# Designing a minibinder against a FecR domain

The target was a FecR domain-containing protein from Burkholderiales, and the sequence used may be just one domain of it.

Target sequence: MPPLPFKPLLLAGLLLAAAPSFAQPGTPSRAGTYKDVVGEVFTVRGAQRLPAQPGDALQPADTVLTGETGSAAIVLRDGTELIVGPRSNTTLVRYAFDATTQEGNMLVQLLRGSLRYVTGLIGKLHPDKTEIKTPTLVVGVRGTDFIVETP

The starting design was a 75-residue minibinder: QLPVIIRDPGKGNPTQTLTVEVNRIPVTVTFPPGIRAIVIKDIDDDGVESVEIRLTDEDDPDNVDTYDLRPAPNQ

Predicted starting complex, target first:
């Protein structure tokens, strides 16, 4: 009967190098997050045109572009929801929200298409500090839920 | 002359329609039954027209959606 050799099972330790932190600590520049993306959706940020995916960040000054079958649902840091419909060009021109003081403001531009706005804390606490701008019209809103369309 | 459309989804299908002009800009507002609309027009010192629309739920008078409409600045 051959003797069984004792081999210590050498568990090769997985040396996990600490990944460099890409996310910076402190106040995020993020205005919100893509909650859902259907069809063709792009984020335009400066010179970049990025395909949008659920979980992607939206920053102030970003533009959301949707194709003929595209739509996006976005949740902002104050709980505001934006639903960008098909054939739309929507820019988050200005966005600020301080979660500690609950101060904030936003200006959303709809150059074409449709936008559903569901009021968050900025609109509830500071209704005069939320505006939606189209090429012809500025809409100030004191309410909960509405859709703006500009052909 | 296609209008800007505002849809207030309220409590159901938006079967009521209100059309106003804001400084000659046509605006259509749609809202469900059981909502009362009040339209208030104003003209500022520069002659620029603005419109306030109040949509009040008949079953809940504290539930008011208000739209303040004014012309966009020229670009």
């Amino acid at each position: 009967m051959p003797p069984l050799p004792f081999k210590p099972l050498l568990l090769a330790g997985l040396l996990l190098a600490a990944a460099p932190s890409f996310a910076q600590p402190g106040t995020p520049s993020r205005a919100g997050t893509y909650k859902d993306v259907v069809g063709e959706v792009f984020t335009v940020r400066g010179a970049q045109r990025l395909p949008a995916q659920p979980g992607d960040a939206l920053q102030p000054a970003d533009t959301v572009l949707t194709g003929e079958t595209g739509s996006a649902a976005i949740v902002l840091r104050d709980g505001t929801e934006l639903i960008v419909g098909p054939r739309s060009n929507t820019t988050l021109v200005r966005y600020a929200f301080d979660a500690t003081t609950q101060e904030g403001n936003m200006l959303v531009q709809l150059l074409r298409g449709s936008l559903r706005y569901v009021t968050g804390l900025i609109g509830k606490l500071h209704p005069d500090k939320t505006e939606i701008k189209t090429p012809t019209l500025v809409v100030g809103v004191r309410g909960t839920d509405f859709i703006v369309e500009t052909p | 002359q296609l209008p800007v459309i505002i849809r207030d989804p309220g409590k159901g299908n938006p079967t009521q329609t209100l059309t106003v002009e804001v400084n000659r800009i046509p605006v259509t507002v749609t809202f469900p039954p059981g909502i009362r609309a009040i339209v208030i027009k104003d003209i500022d010192d520069d002659g620029v027209e603005s419109v306030e629309i109040r949509l009040t739920d008949e079953d809940d008078p504290d539930n008011v959606d208000t739209y303040d409409l004014r012309p966009a600045p020229n670009q």

The site consisted mainly of β-strands and their connecting loops. Binder strand 6 paired with the target segment from V138 to R142, while binder strand 1 paired with target I147 and E149. Nonpolar binder side chains covered target L137 and V139, and target E131, R142 and E149 took part in salt bridges. Below, residues numbered up to 75 belong to the binder and those above 100 to the target.

All structures here were computed, so every effect on binding is a prediction and not a measurement. Each round tested a substitution against the parent, meaning the best design up to that point.

## Round 1: D65G

With D65G, predicted affinity fell. In strand 6, D65 had hydrogen-bonded to the backbone of target T144, whereas glycine only grazed R142, G143 and T144. Losing that polar anchor probably mattered, as may glycine's flexibility within a strand. The starting design remained the parent.

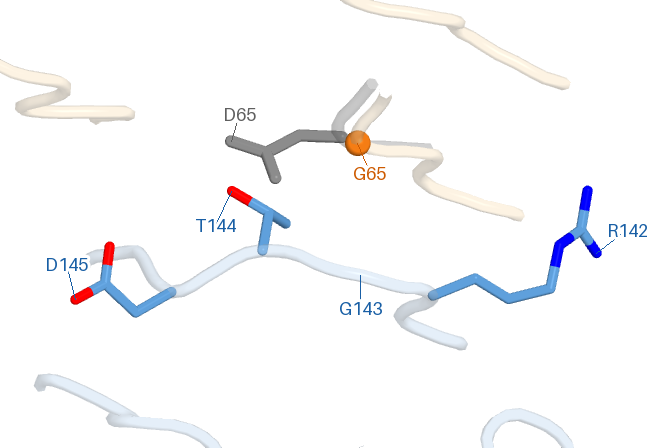
D65G beside target R142, G143, T144 and D145, with the old side chain in gray, the new one in orange and target residues in blue. Dashes in these pictures mark polar contacts in a single prediction; some don't hold up in repeat predictions, and the text doesn't count them.

## Round 2: I5R

The I5R variant was predicted to bind better. In strand 1, I5 had offered target E149 only a backbone hydrogen bond. Arginine kept it, lay against the glutamate and formed a salt bridge, so a long, positive side chain seemed to suit this acidic neighbor. Elsewhere, binder D65 gained packing and hydrogen bonding with T144. I5R was carried forward in the new parent.

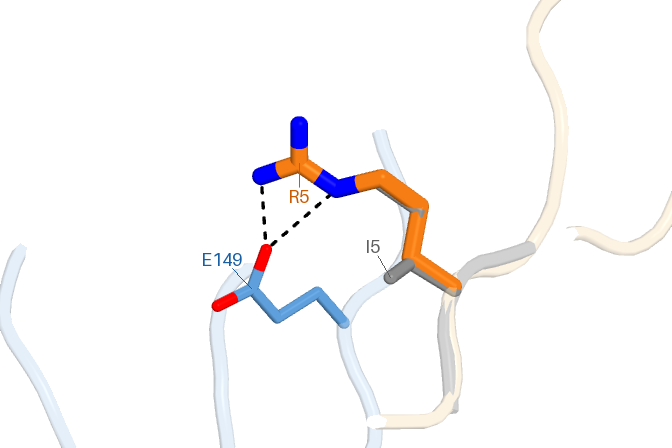
I5R shown with target E149.

## Round 3: D65E

D65E was computed to be unfavorable. Like aspartate, glutamate touched and hydrogen-bonded to target T144, and it also reached G143 and the T144 backbone. However, binder Y67 lost contact with V141. The longer side chain may have shifted the strand, which would make aspartate's length as relevant as its charge. The parent stayed unchanged.

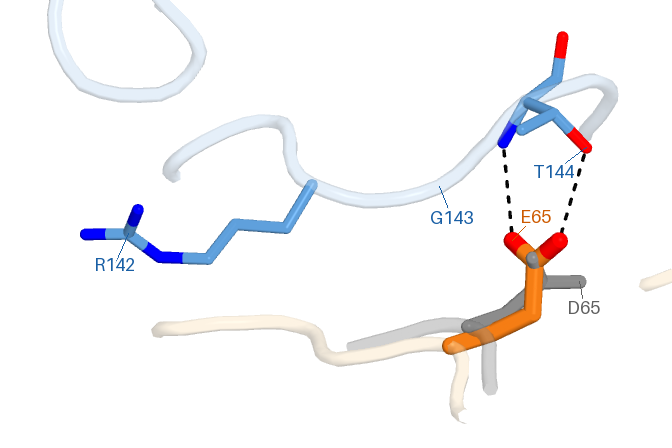
D65E with target R142, G143 and T144.

## Round 4: Y67T

Y67T made the design far less likely to bind, by the model. The tyrosine in strand 6 had rested against target V141, T144 and F146, while threonine merely brushed V139 and G140. Neighboring binder residues D65 and D68 also lost packing, despite some gains at P9 and I25. Threonine was probably too small to cover the largely nonpolar patch under the ring, and Y67 was retained.

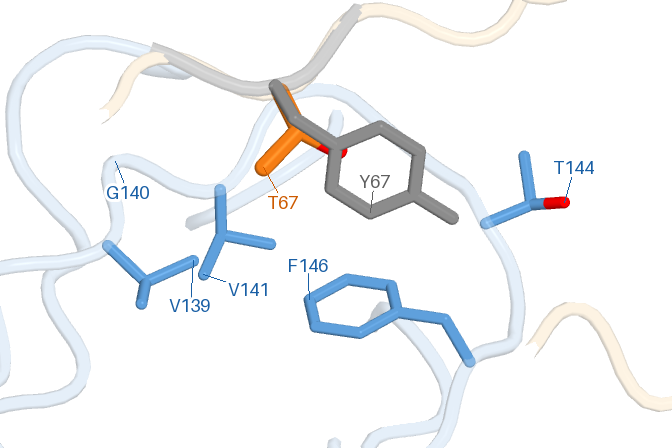
Y67T alongside target V139, G140, V141, T144 and F146.

## Round 5: A72F

The modelled interface deteriorated with A72F. In the loop after strand 6, A72 had made a backbone hydrogen bond to target T136 and nestled against T136 and L137. Phenylalanine spread over K133, P135, T136 and V138 but gave up that bond and the L137 contact. The binder's N-terminus rearranged, and I6 and V27 lost their hold on V139 and L137. The ring apparently disturbed the close fit, and it was not kept.

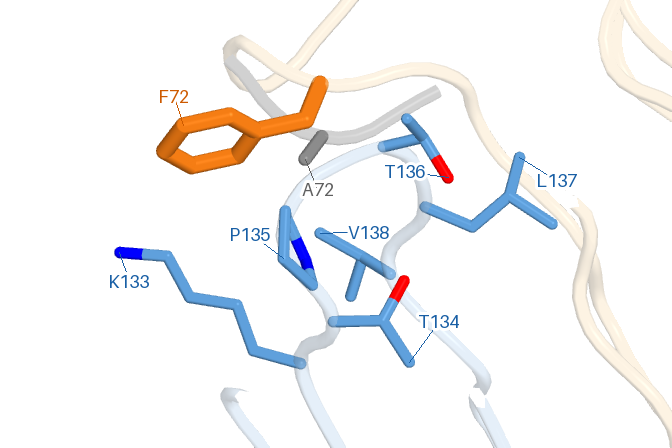
A72F with the target stretch from K133 to V138.

## Round 6: D68Y

D68Y left predicted affinity about the same. Tyrosine preserved this strand 6 position's packing and backbone hydrogen bond with target G140. The salt bridges to R142 from both D68 and binder E52 disappeared, amid smaller shifts elsewhere. Backbone pairing therefore seemed more important here than charge, perhaps because water competes for surface charges. The parent kept D68.

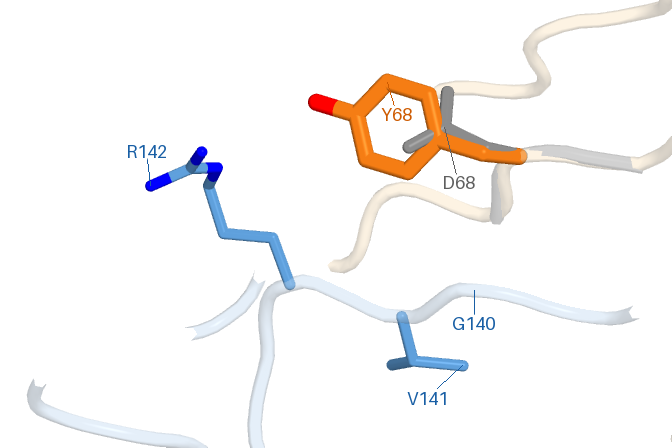
D68Y next to target G140, V141 and R142.

## Round 7: V4G

With V4G, the design was predicted to bind much worse. V4 in strand 1 had packed against target L137, but glycine made only glancing contact with E149. Binder L69 also lost L137, and D65 lost T144. Valine favors strands and buries nonpolar surface, so its removal plausibly loosened both the strand and the cluster around L137. The substitution was dropped.

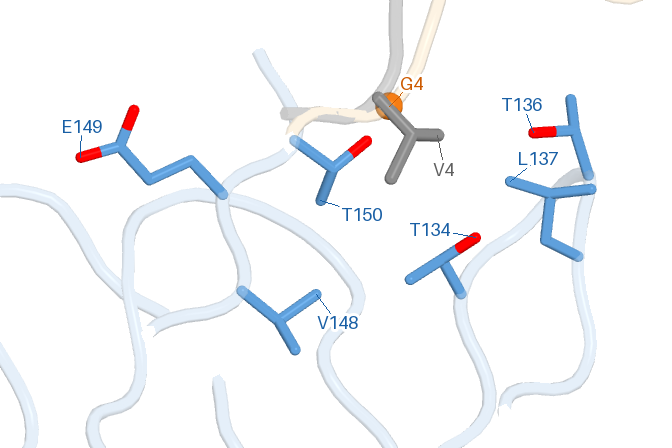
V4G among target T134, T136, L137, V148, E149 and T150.

## Round 8: R7V

R7V was computed to be roughly neutral. In this parent, R7 in strand 1 lay against target I147 and hydrogen-bonded to it through the backbone. Valine did both, suggesting that these contacts needed neither arginine's length nor its charge. R7 stayed in place.

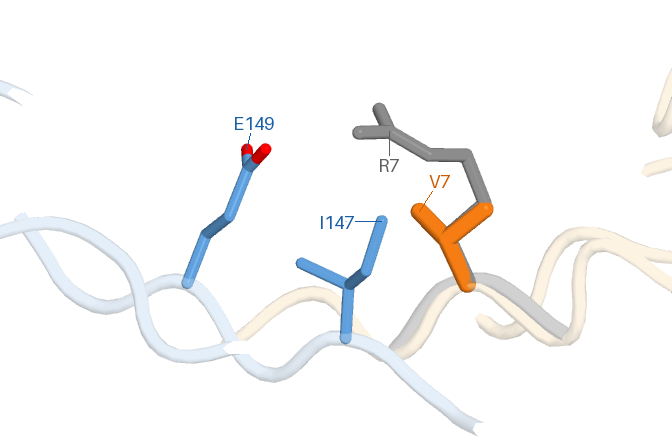
R7V with target I147 and E149.

## Round 9: Q75A

After Q75A, the design was about as likely to bind, by the model. The C-terminal glutamine had scarcely reached target K133. Alanine settled against T136, while binder D65 lost a hydrogen bond to T144. The end of the chain appeared to contribute little, and the parent was retained.

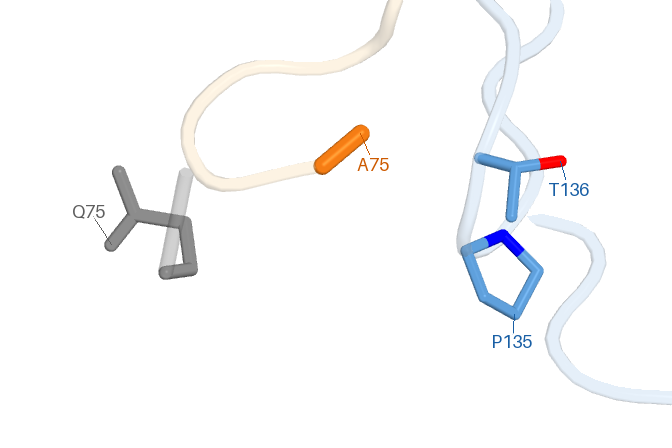
Q75A near target P135 and T136, with the old binder superimposed on the new pose.

## Round 10: L69V

Predicted affinity fell with L69V. Both leucine and valine at this strand 6 position touched target L137 and V139, so those contacts alone did not explain the drop. The shorter valine may have filled the space less well, and binder D65 also slipped from T144 toward G143. Leucine was kept.

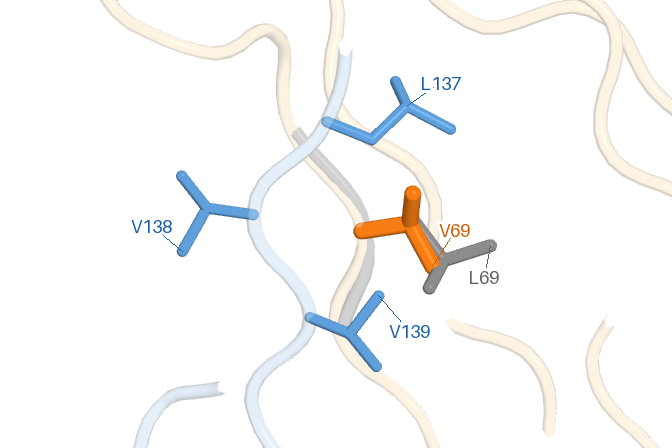
L69V facing target L137, V138 and V139.

## Round 11: R5Y

R5Y was computed to be strongly unfavorable. R5 had engaged target E149 through its backbone, packing and charge, but the tyrosine variant could not be placed on the target with confidence. The missing salt bridge was unlikely to be the whole cause, since the original isoleucine also lacked one. The bulky ring may have fitted poorly, though no reliable structure showed this. R5 remained.

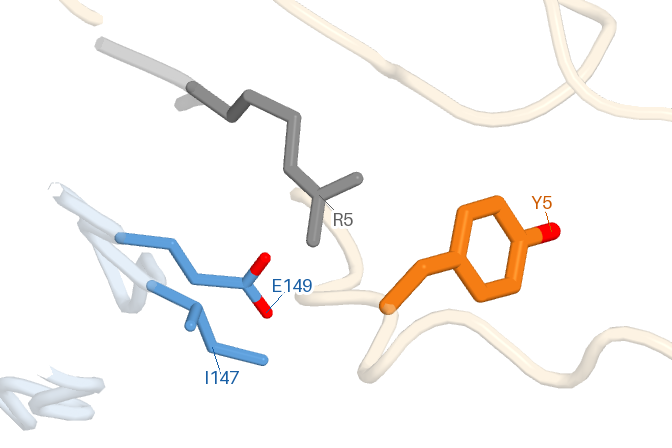
R5Y by target I147 and E149, with the variant overlaid on the earlier design's pose.

## Round 12: P9I

The modelled interface improved with P9I. In the loop after strand 1, proline had touched only target D145. Isoleucine packed against R116, D145 and I147, and both it and binder G10 formed backbone hydrogen bonds with D145. Proline has a constrained backbone and no amide hydrogen, so replacing it probably let the strand pairing extend while adding side-chain contact. The design carrying I5R+P9I became the parent.

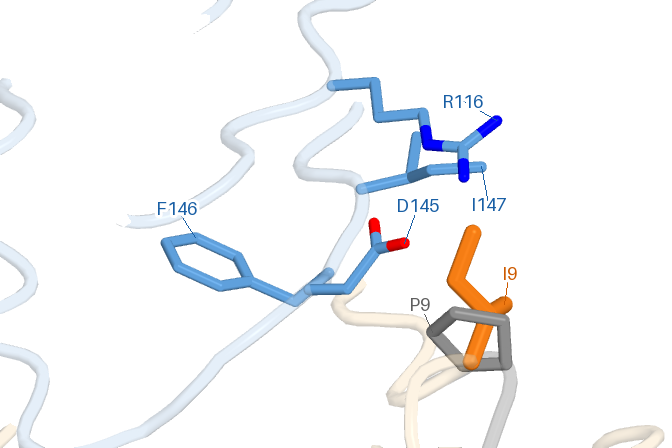
P9I with target R116, D145, F146 and I147.

## Round 13: D68Y

On the new parent, D68Y again left predicted affinity essentially unchanged. Packing and backbone pairing with target G140 persisted, while the salt bridge to R142 was lost, as was binder T66's packing on that arginine. This supported the inference that the charge at position 68 was dispensable. Tyrosine was not adopted.

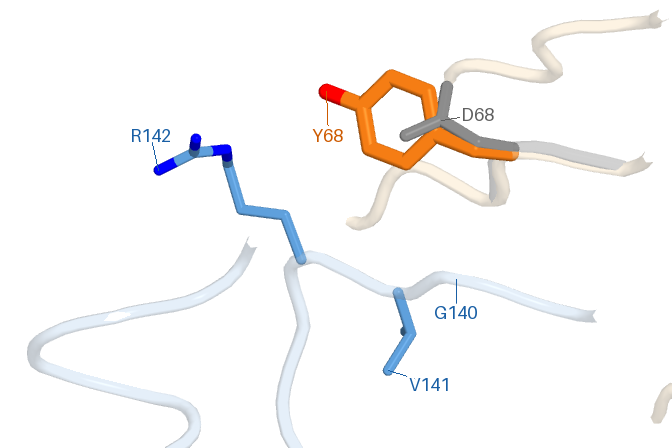
D68Y in the I5R+P9I design, with target G140, V141 and R142.

## Round 14: I38E

The I38E variant was predicted to bind about as well as the parent. Neither isoleucine nor glutamate at this strand 4 position made lasting contact with the target, which probably explains why so large a chemical change mattered so little. The parent kept I38.

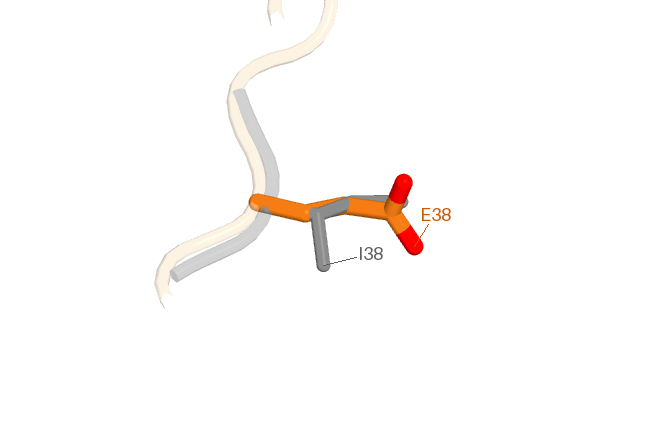
I38E, with no target residue near enough to be drawn.

## Round 15: A72L

A72L caused a steep fall in predicted affinity. Alanine's backbone bond to target T136 and its packing on T136 and L137 vanished, and leucine found no stable contact in their place. Binder V27 and L69 also came away from L137. As with phenylalanine, a larger side chain seemed to keep the loop from seating closely, although size alone did not explain why leucine was so damaging. A72 stayed.

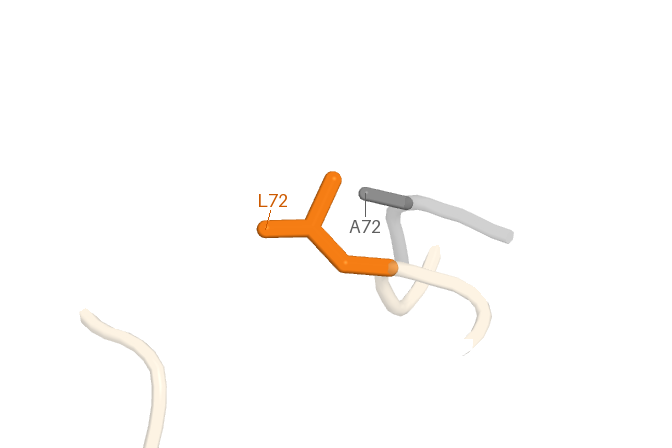
A72L with the old binder superimposed on the new pose and no target residue close enough to show.

## Round 16: D68Q

With D68Q, the modelled interface was neither clearly better nor worse. Glutamine maintained the packing and backbone bond with target G140 but made no salt bridge to R142. Acidic, aromatic and neutral polar side chains had now performed alike here, consistent with a role carried mainly by the backbone. The parent was unchanged.

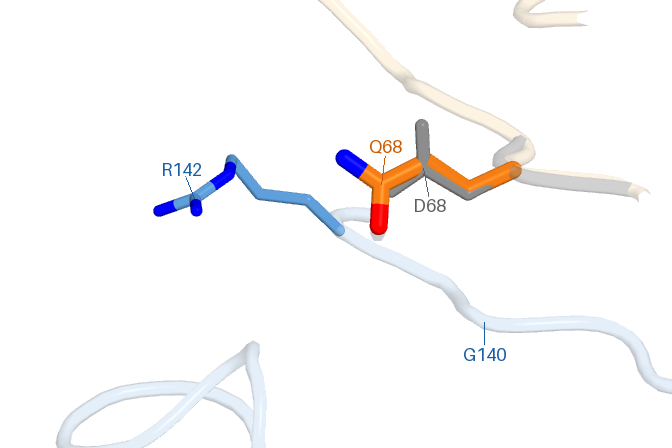
D68Q beside target G140 and R142.

## Round 17: L69Q

The L69Q variant was much less likely to bind, by the model. Leucine had covered target L137 and V139, whereas glutamine yielded no trustworthy binding arrangement. A polar amide is costly to bury against nonpolar side chains. Together with the valine result, this suggested that the position needed both hydrophobicity and leucine's reach. L69 was retained.

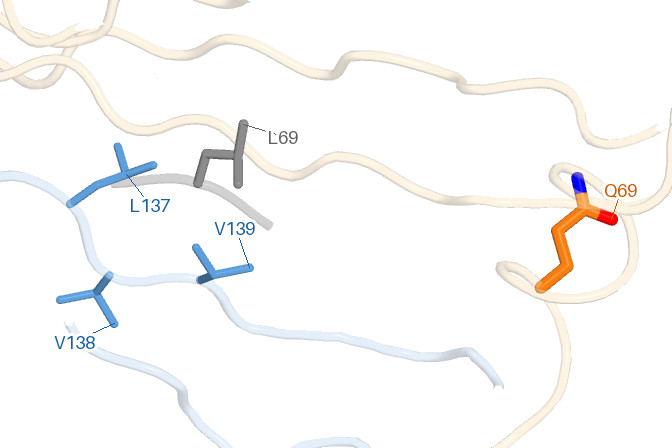
L69Q with target L137, V138 and V139, the variant overlaid on the earlier design's pose.

## Round 18: I9M

I9M made little difference to predicted affinity. Methionine reproduced isoleucine's packing on target R116, D145 and I147, along with the backbone bond to D145. Both residues offer a nonpolar side chain and an ordinary backbone, which seemed to matter more than exact shape. Isoleucine stayed.

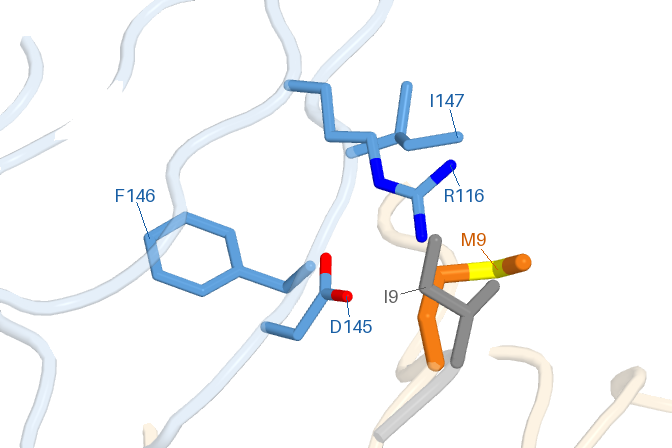
I9M near target R116, D145, F146 and I147.

## Round 19: V27Y

V27Y was predicted to bind far worse. V27 in strand 3 had packed on target L137. Tyrosine kept that contact and added hydrogen bonding to T136, including its backbone, so the contacts did not account for the loss. The large ring may have crowded the cluster around L137. It was not carried forward.

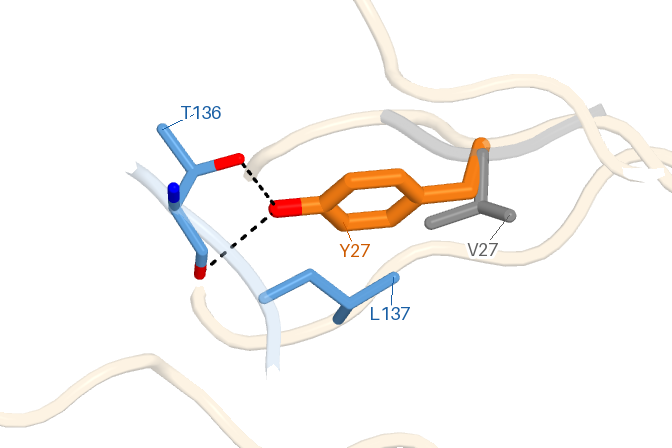
V27Y with target T136 and L137.

## The final design

The best design overall was I5R+P9I, which was predicted to bind better than the start and had a confidently modelled interface.

Final sequence: QLPVRIRDIGKGNPTQTLTVEVNRIPVTVTFPPGIRAIVIKDIDDDGVESVEIRLTDEDDPDNVDTYDLRPAPNQ

In this model R5 kept its backbone bond to target E149, but the salt bridge came from binder R7. The ion pair seen in round 2 was thus a plausible, but uncertain, reason for that round's gain.

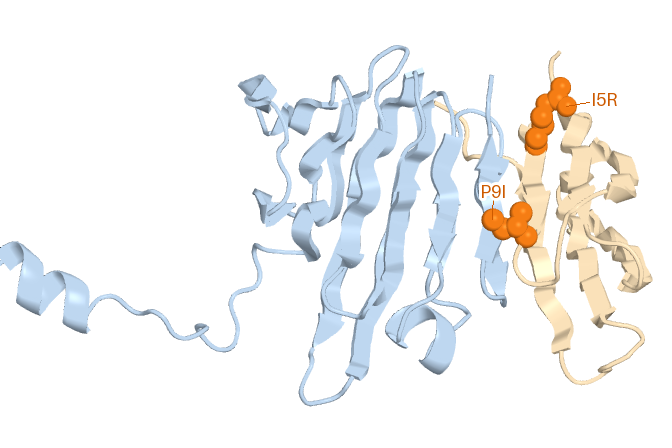
The final complex, with the target in pale blue, the binder in pale orange and the side chains that differ from the start as orange spheres.

## What the target wants from a binder

The predictions favored backbone pairing along both target segments. Binder positions 66, 68, 70 and 72 paired with target R142, G140, V138 and T136, while positions 5, 7, 9 and 10 paired with E149, I147 and D145. Position 9 did better with isoleucine or methionine than with proline, and position 5 did best with arginine, next to the acidic E149.

They also favored closely fitted nonpolar packing around target L137 and V139, with valine at binder positions 4 and 27, leucine at 69 and a small alanine at 72. The large ring of Y67 suited target V141 and F146, and the short, polar D65 suited the T144 loop. Positions 7, 38, 68 and 75 tolerated the substitutions tried.

By these predictions, a design should avoid glycine at 4, glycine or glutamate at 65, a small side chain at 67, a shorter or polar one at 69, tyrosine at 5 or 27, and bulk at 72. Extra contacts were no guarantee of a predicted gain, and preserving the strand pairing and the snug fit around target L137 appeared to matter more.